The target was the HutD protein from Alphaproteobacteria.

Target sequence: MTSALYLPAAERVSRPWKNGGGLTADLAIEPAGAGLDDFDWRISIARVEAAGPFSAFPGVERVMAILSGEGLSLTVGAAPPVALTPASEPHRFPADRPTDCALLGGPVTDLNVMVRRGRAEAALTRIALEPGVAETFESGPAVLLWVEGEGALEVADLSLRPAPLDAVRCDGPARWRLRADGPVLAWLAAVS

Starting nanobody, numbered sequentially along the chain: QWQLVESGGGLVQAGGSLRLSCTASGFTVDTYDRGWYRQTAGNEREWVAAIFSSGKTIYADSVKGRFTISRDNAKNTVYLQMNSLKPEDTAVYYCAAWSLDDNEGFGPFDYWGQGTPVTVSS

Co-folded model of the target and the binder:
Amino acid sequence: MTSALYLPAAERVSRPWKNGGGLTADLAIEPAGAGLDDFDWRISIARVEAAGPFSAFPGVERVMAILSGEGLSLTVGAAPPVALTPASEPHRFPADRPTDCALLGGPVTDLNVMVRRGRAEAALTRIALEPGVAETFESGPAVLLWVEGEGALEVADLSLRPAPLDAVRCDGPARWRLRADGPVLAWLAAVS
Amino acid sequence: QWQLVESGGGLVQAGGSLRLSCTASGFTVDTYDRGWYRQTAGNEREWVAAIFSSGKTIYADSVKGRFTISRDNAKNTVYLQMNSLKPEDTAVYYCAAWSLDDNEGFGPFDYWGQGTPVTVSS
């Protein structure tokens, strides 16, 4: 049986970007205590408040989903700009190329999974439940982010009524049970 | 041994002012970024202001125009001048120091103070 680690949003601390254009908080890092040059994978939430460059990370792939806001436009290297909104599928891009961001409207909150090539793989899956729906599913190692909505989450020995942006980490196979009282939005970040 | 120590908190009426101090002991911190955070019970610790090693300052929208962060490197001290205080500024105020980041604020906090409570009465 895999144990689950509760990651409450209320304990999370964001750091301001040096250009004043946003804030970032880490949800989970592997291995624990890894720095920017030696993580295998890293999951974070960012609030993007202004246009500007993203950080470059040698050897890293980045998968991004928009949690809230009107969206942003990413320009990665010489590729055409890509618009991302809360309705968009997760976007995977090389994080070791120059990346510029423009906002499509006001501030955006995004979910980021970064993996170092050859050390880890990642995927993001949206979970959207209508009121009264329950869903049970299985995963390998993953972090579930409860973005919003009234409901319940059960996994391993945890039973929660999550607050917005609460997360739970499992480092092995897990069976998840979600129940929606109102509309629920969550994301599952599978890492391997 | 590294330590950040806050002082200057207390009770003040709305519209008043306080100056918080955060002194580092056992180390010269002019290569660190420094910041102020605040927290109310049951809520996340909220960023308030930062002064980067370059001297650049940035502020949360809720305090812009009312709060000023500054530093005195000779005293290893960072200040938060809080003017036009409102009851919603009531919180425990923490200072923090962190070293390296590229642009997007990644990385751990290296040091935290123990906190200094501020109460703004209406």

Every structure and outcome described here was computed rather than measured.

The first mutant carried K56R in CDR2 of the nanobody, and the modelled interaction got weaker. K56 had formed a hydrogen bond to the backbone of target K18. Arginine kept that bond, added one to the backbone of target N19 and rested against that residue. These extra contacts did not explain the loss, and the starting design remained the reference.

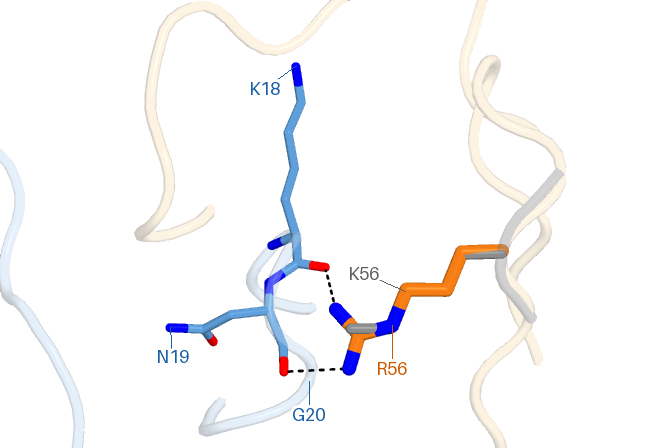
K56R beside target K18, N19 and G20, with the old side chain in gray, the new one in orange and target residues in blue. Only one of the repeated predictions is pictured each time, with dashes for its possible hydrogen bonds; the text follows the consensus of the predictions, so the two can differ.

F106L, in CDR3, was predicted to improve binding. The phenylalanine had lain against target T24, L36, F57 and M114. Leucine retained T24 and F57, along with the hydrogen bond from its own backbone to target R15. A smaller, more flexible hydrophobic side chain may have fitted this patch more easily, despite touching less of it. This mutant became the reference.

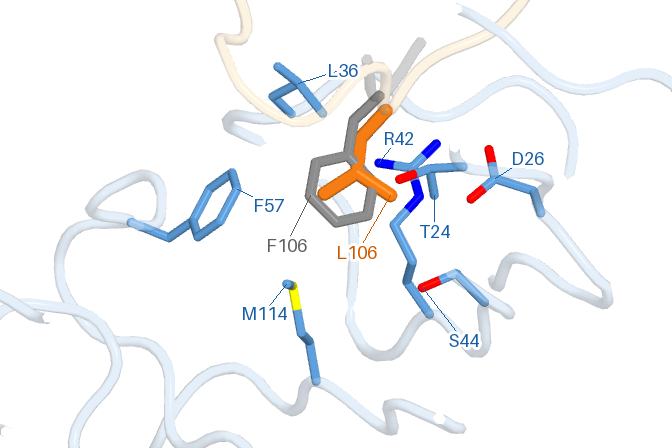
F106L among target T24, L36, F57 and M114.

The CDR2 replacement F52L brought a large predicted loss. The ring of F52 had rested on target K18, whereas the mutant could not be placed reliably on the target. Lysine has a long hydrocarbon stem beneath its charge, and the shorter, branched leucine may have covered that stem poorly.

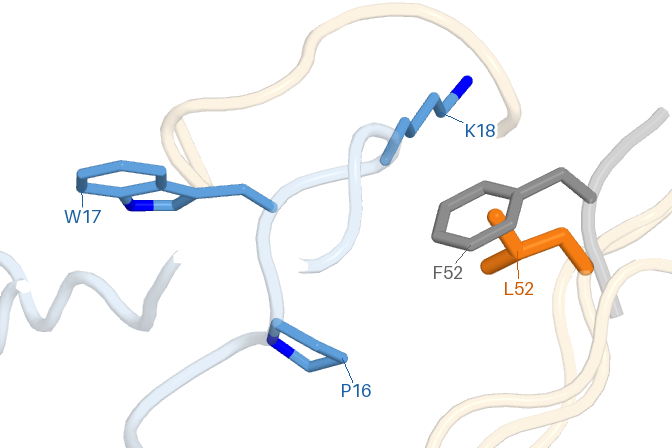
F52L near target P16, W17 and K18.

With E104G and G107L together in CDR3, the modelled interaction became much weaker. In the starting complex, E104 had formed a salt bridge with target R62 and hydrogen bonds with target W17, T24 and S55, while the G107 backbone had bonded to target R15. The mutant gave no trustworthy binding geometry. Removing the carboxylate or crowding the glycine site could each have been responsible.

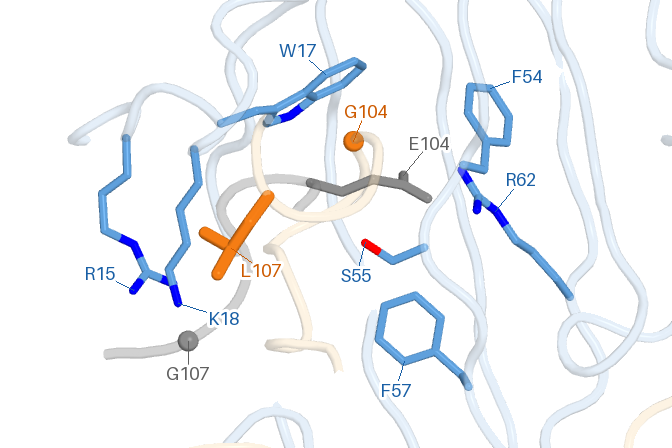
E104G and G107L with target R15, W17, S55 and R62.

G105A, also in CDR3, was predicted to impair binding severely. G105 had only grazed target R15, P16, W17 and T24, yet adding a methyl group left the arrangement of the complex uncertain. Glycine fits tight spaces and adopts backbone angles that other residues resist, so its role was probably to let the loop take its shape.

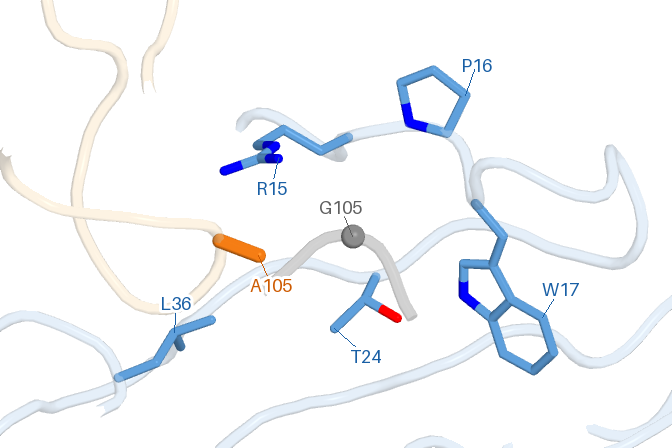
G105A laid onto the reference pose, near target R15, P16, W17 and T24.

Next came F52Y in CDR2, which produced a large predicted loss. Tyrosine preserved the ring that had contacted target K18, but no dependable complex emerged. Its added hydroxyl may have lacked room or a hydrogen-bonding partner. An aromatic ring alone was evidently not enough here.

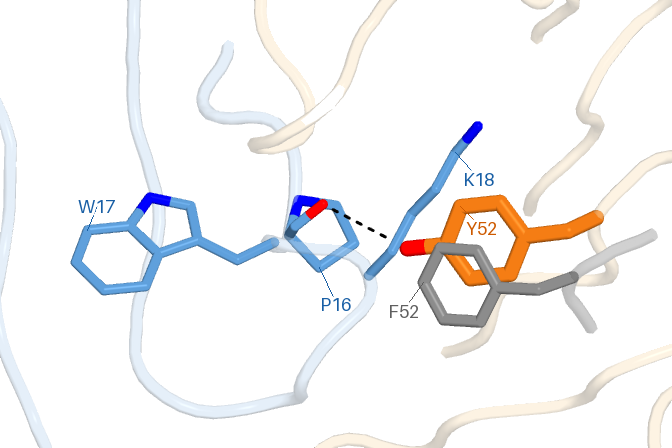
F52Y alongside target P16, W17 and K18.

The CDR3 replacement L100S made the modelled interaction stronger. Leucine had leaned on target L36, whereas serine formed a hydrogen bond through its backbone to target K18. Elsewhere, a backbone bond between nanobody E44 and target A10 disappeared. A small polar residue may have let the loop settle toward the lysine. L100S joined F106L in the reference.

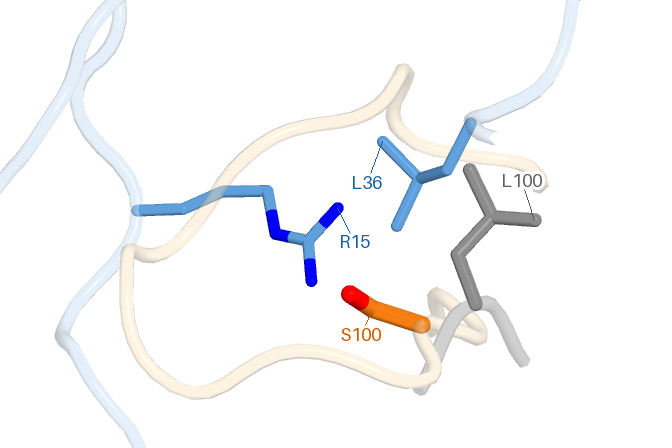
L100S with target R15 and L36.

Combining F52M in CDR2 with D102S in CDR3 left predicted binding about the same. Methionine maintained the contact with target K18 and also reached target P16, suggesting that a flexible, unbranched nonpolar chain could stand in for phenylalanine. S102 only brushed target L36 and S55, against which D102 had rested. The backbone of nanobody P108 gained a hydrogen bond to target R15, while nanobody K56 lost its bond to target K18. Opposing effects may have cancelled, and neither replacement was kept.

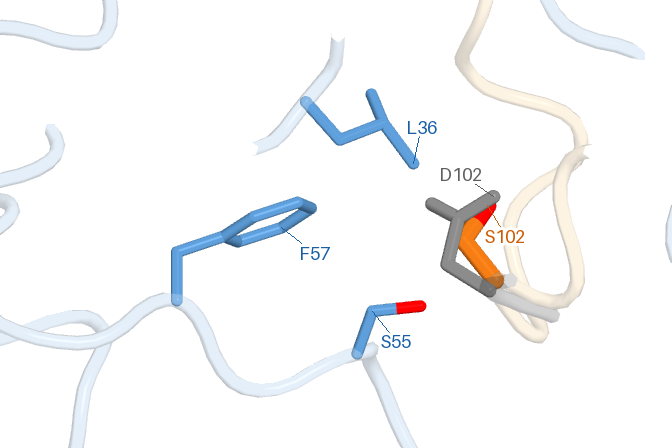
D102S near target L36, S55 and F57.

A large predicted loss followed the CDR3 pair W98Y and S100G. W98 had lain across target R15 and P16, and the S100 backbone had bonded to target K18. The mutant had no reliable placement from which to read new contacts. Tyrosine offers less surface than tryptophan and glycine loosens a loop, so either could have contributed.

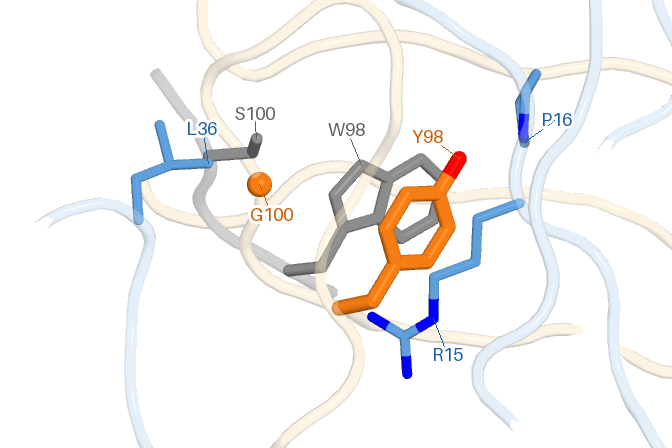
W98Y and S100G beside target R15, P16 and L36.

W98D on its own made the modelled interaction far weaker, again without a credible bound arrangement. The broad tryptophan ring in CDR3 was well suited to covering target P16 and the long side chain of target R15. Aspartate could in principle have paired with that arginine, but the result suggested that surface coverage mattered more here than opposite charge.

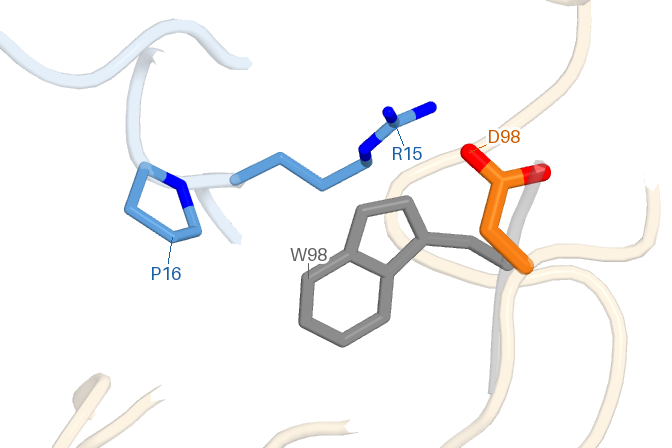
W98D laid onto the reference pose, next to target R15 and P16.

Two more CDR3 replacements, S100D and P108G, together gave a predicted gain. D100 formed a salt bridge with target K18 in place of serine's backbone bond. P108 had made only slight contact with target R15 in the reference, whereas the G108 backbone hydrogen-bonded to it. Nanobody R45 and N103 gained contacts with target V13 and L36, respectively. Nanobody D102 traded its contact with target L36 for a backbone bond to target S55, and the E104 backbone lost its bonds to target W17 and T24. Both the new charge and a freer loop may have helped, and the pair was carried into the reference.

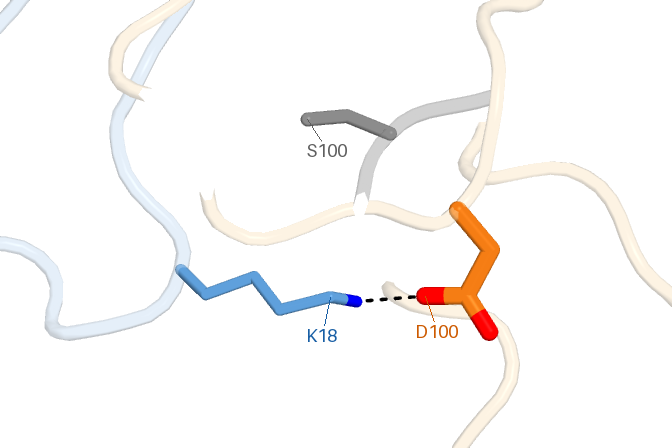
S100D beside target K18, with the old binder laid onto the new pose.

At the same CDR3 position, D100T was predicted to impair binding. The salt bridge to target K18 vanished, and the neutral threonine scarcely reached the lysine. Because nanobody G108 was unchanged, this comparison supported a contribution from the aspartate itself, probably through its charge. The reference kept D100.

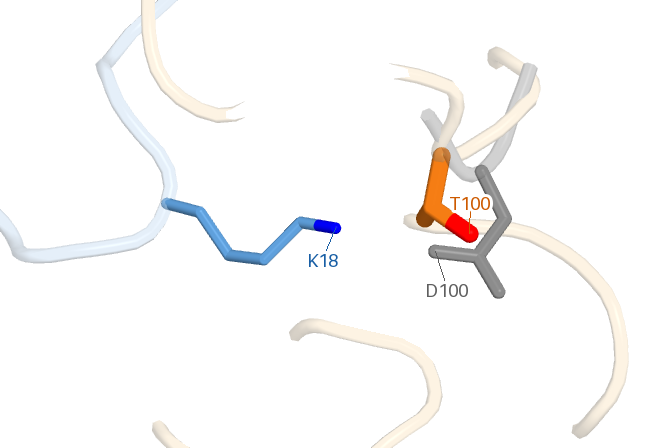
D100T next to target K18.

When D101I and D102Y were combined in CDR3, the modelled interaction weakened greatly. D101 had formed a salt bridge with target R15, but isoleucine found no lasting partner. Y102 exchanged aspartate's hydrogen bonds to target S55 for contacts with target L36, S55 and F57 and a hydrogen bond to target D37. Among other shifts, nanobody D100 moved its salt bridge from target K18 to R15. The added aromatic surface apparently could not offset a disturbed polar network, although neither replacement was tested alone.

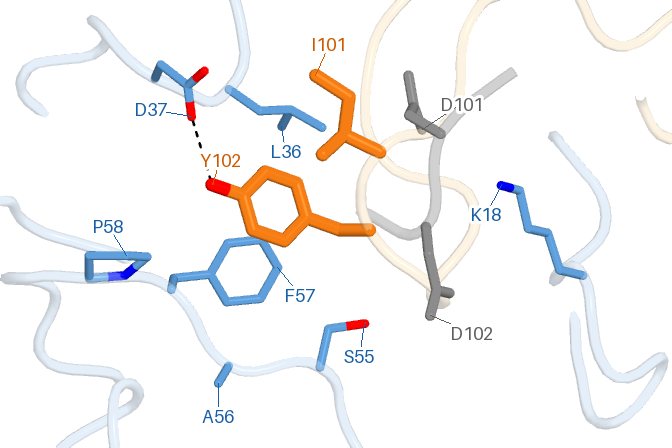
D101I and D102Y with target K18, L36, D37, S55 and F57.

The mutant with S99G and E104G in CDR3 showed a large predicted loss. S99 had only skimmed target R15, while E104 had nestled against target W17, S55 and F57 and paired with target R62. No convincing complex was obtained. Both mutants containing E104G had now fared badly, which pointed toward the glutamate, though each carried a second replacement.

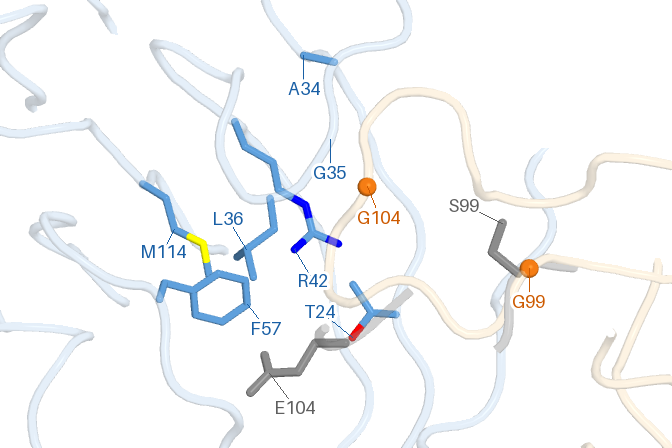
S99G and E104G laid onto the reference pose, near target T24, L36, R42 and F57.

D33T in CDR1, together with G105R in CDR3, was predicted to impair binding sharply. Threonine lost the salt bridge from D33 to target K18 and made no consistent contact instead. G105 had lain lightly against target R15, D26 and R42, and arginine kept only a marginal contact with R42. The salt bridge between nanobody D101 and target R15 also disappeared. Removing an acid and adding a bulky positive residue could both have been unfavorable near these basic side chains.

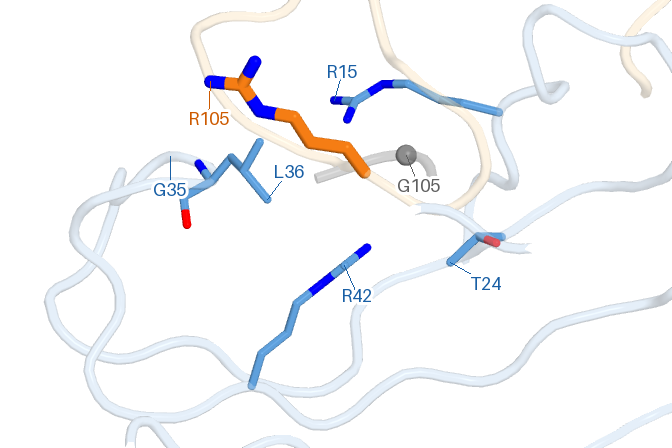
G105R among target R15, T24, L36 and R42.

Pairing F52E in CDR2 with G105W in CDR3 made the modelled interaction much weaker. In the reference, F52 had rested on target W17 and K18, and G105 had made only glancing contacts. The mutant's position on the target was unresolved. Glutamate put a charge into a nonpolar contact and tryptophan probably crowded the loop, but their effects could not be separated.

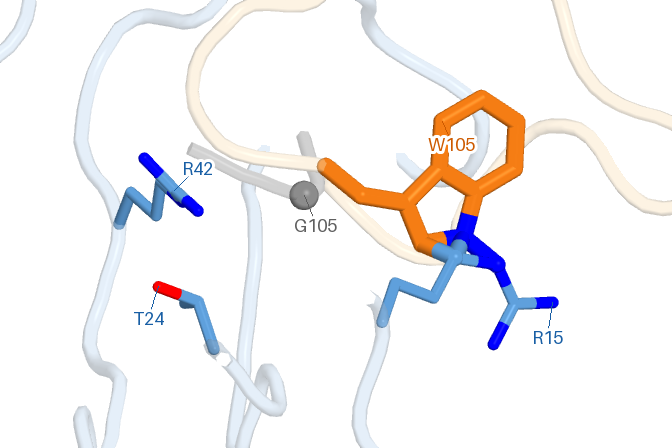
G105W near target R15, T24 and R42.

The best design overall carried F106L, L100D (by way of serine) and P108G, which amounted to a large predicted gain over the start and gave a confidently modelled interface.

Final sequence: QWQLVESGGGLVQAGGSLRLSCTASGFTVDTYDRGWYRQTAGNEREWVAAIFSSGKTIYADSVKGRFTISRDNAKNTVYLQMNSLKPEDTAVYYCAAWSDDDNEGLGGFDYWGQGTPVTVSS

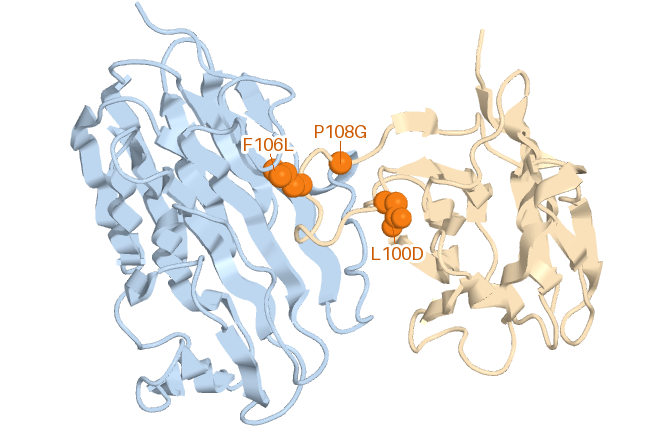
The whole final complex, with the target in pale blue, the binder in pale orange and side chains that differ from the start as orange spheres.

Taken together, the predictions favored a binder that surrounded the target loop from V13 to G20 with acidic and nonpolar side chains. Nanobody D33 and D100 paired with target K18, and D101 with target R15. Nanobody W98 supplied a broad ring over target R15 and P16, while F52 covered target W17 and K18. The framework also took part, with Y37, R45 and W112 against target V13 and W47 against target P16 and L23, although these positions were never varied.

Further along CDR3, the models favored D102 for hydrogen bonding to target S55, E104 for pairing with target R62, and leucine over phenylalanine at 106, where it ended up against target G35, L36, F39 and R42. Glycine was preferred at nanobody position 105, and glycines at 107 and 108 offered backbone bonds to target D26 and R15.

The predictions argued against removing the binder's salt-bridging acids, shrinking W98, enlarging G105 or exchanging K56 for arginine. At position 52 they disfavored leucine and tyrosine, with methionine tolerated in the one pairing tried. Well-placed charges and side chains that fitted the loop appeared to matter more for predicted binding than simply adding contacts.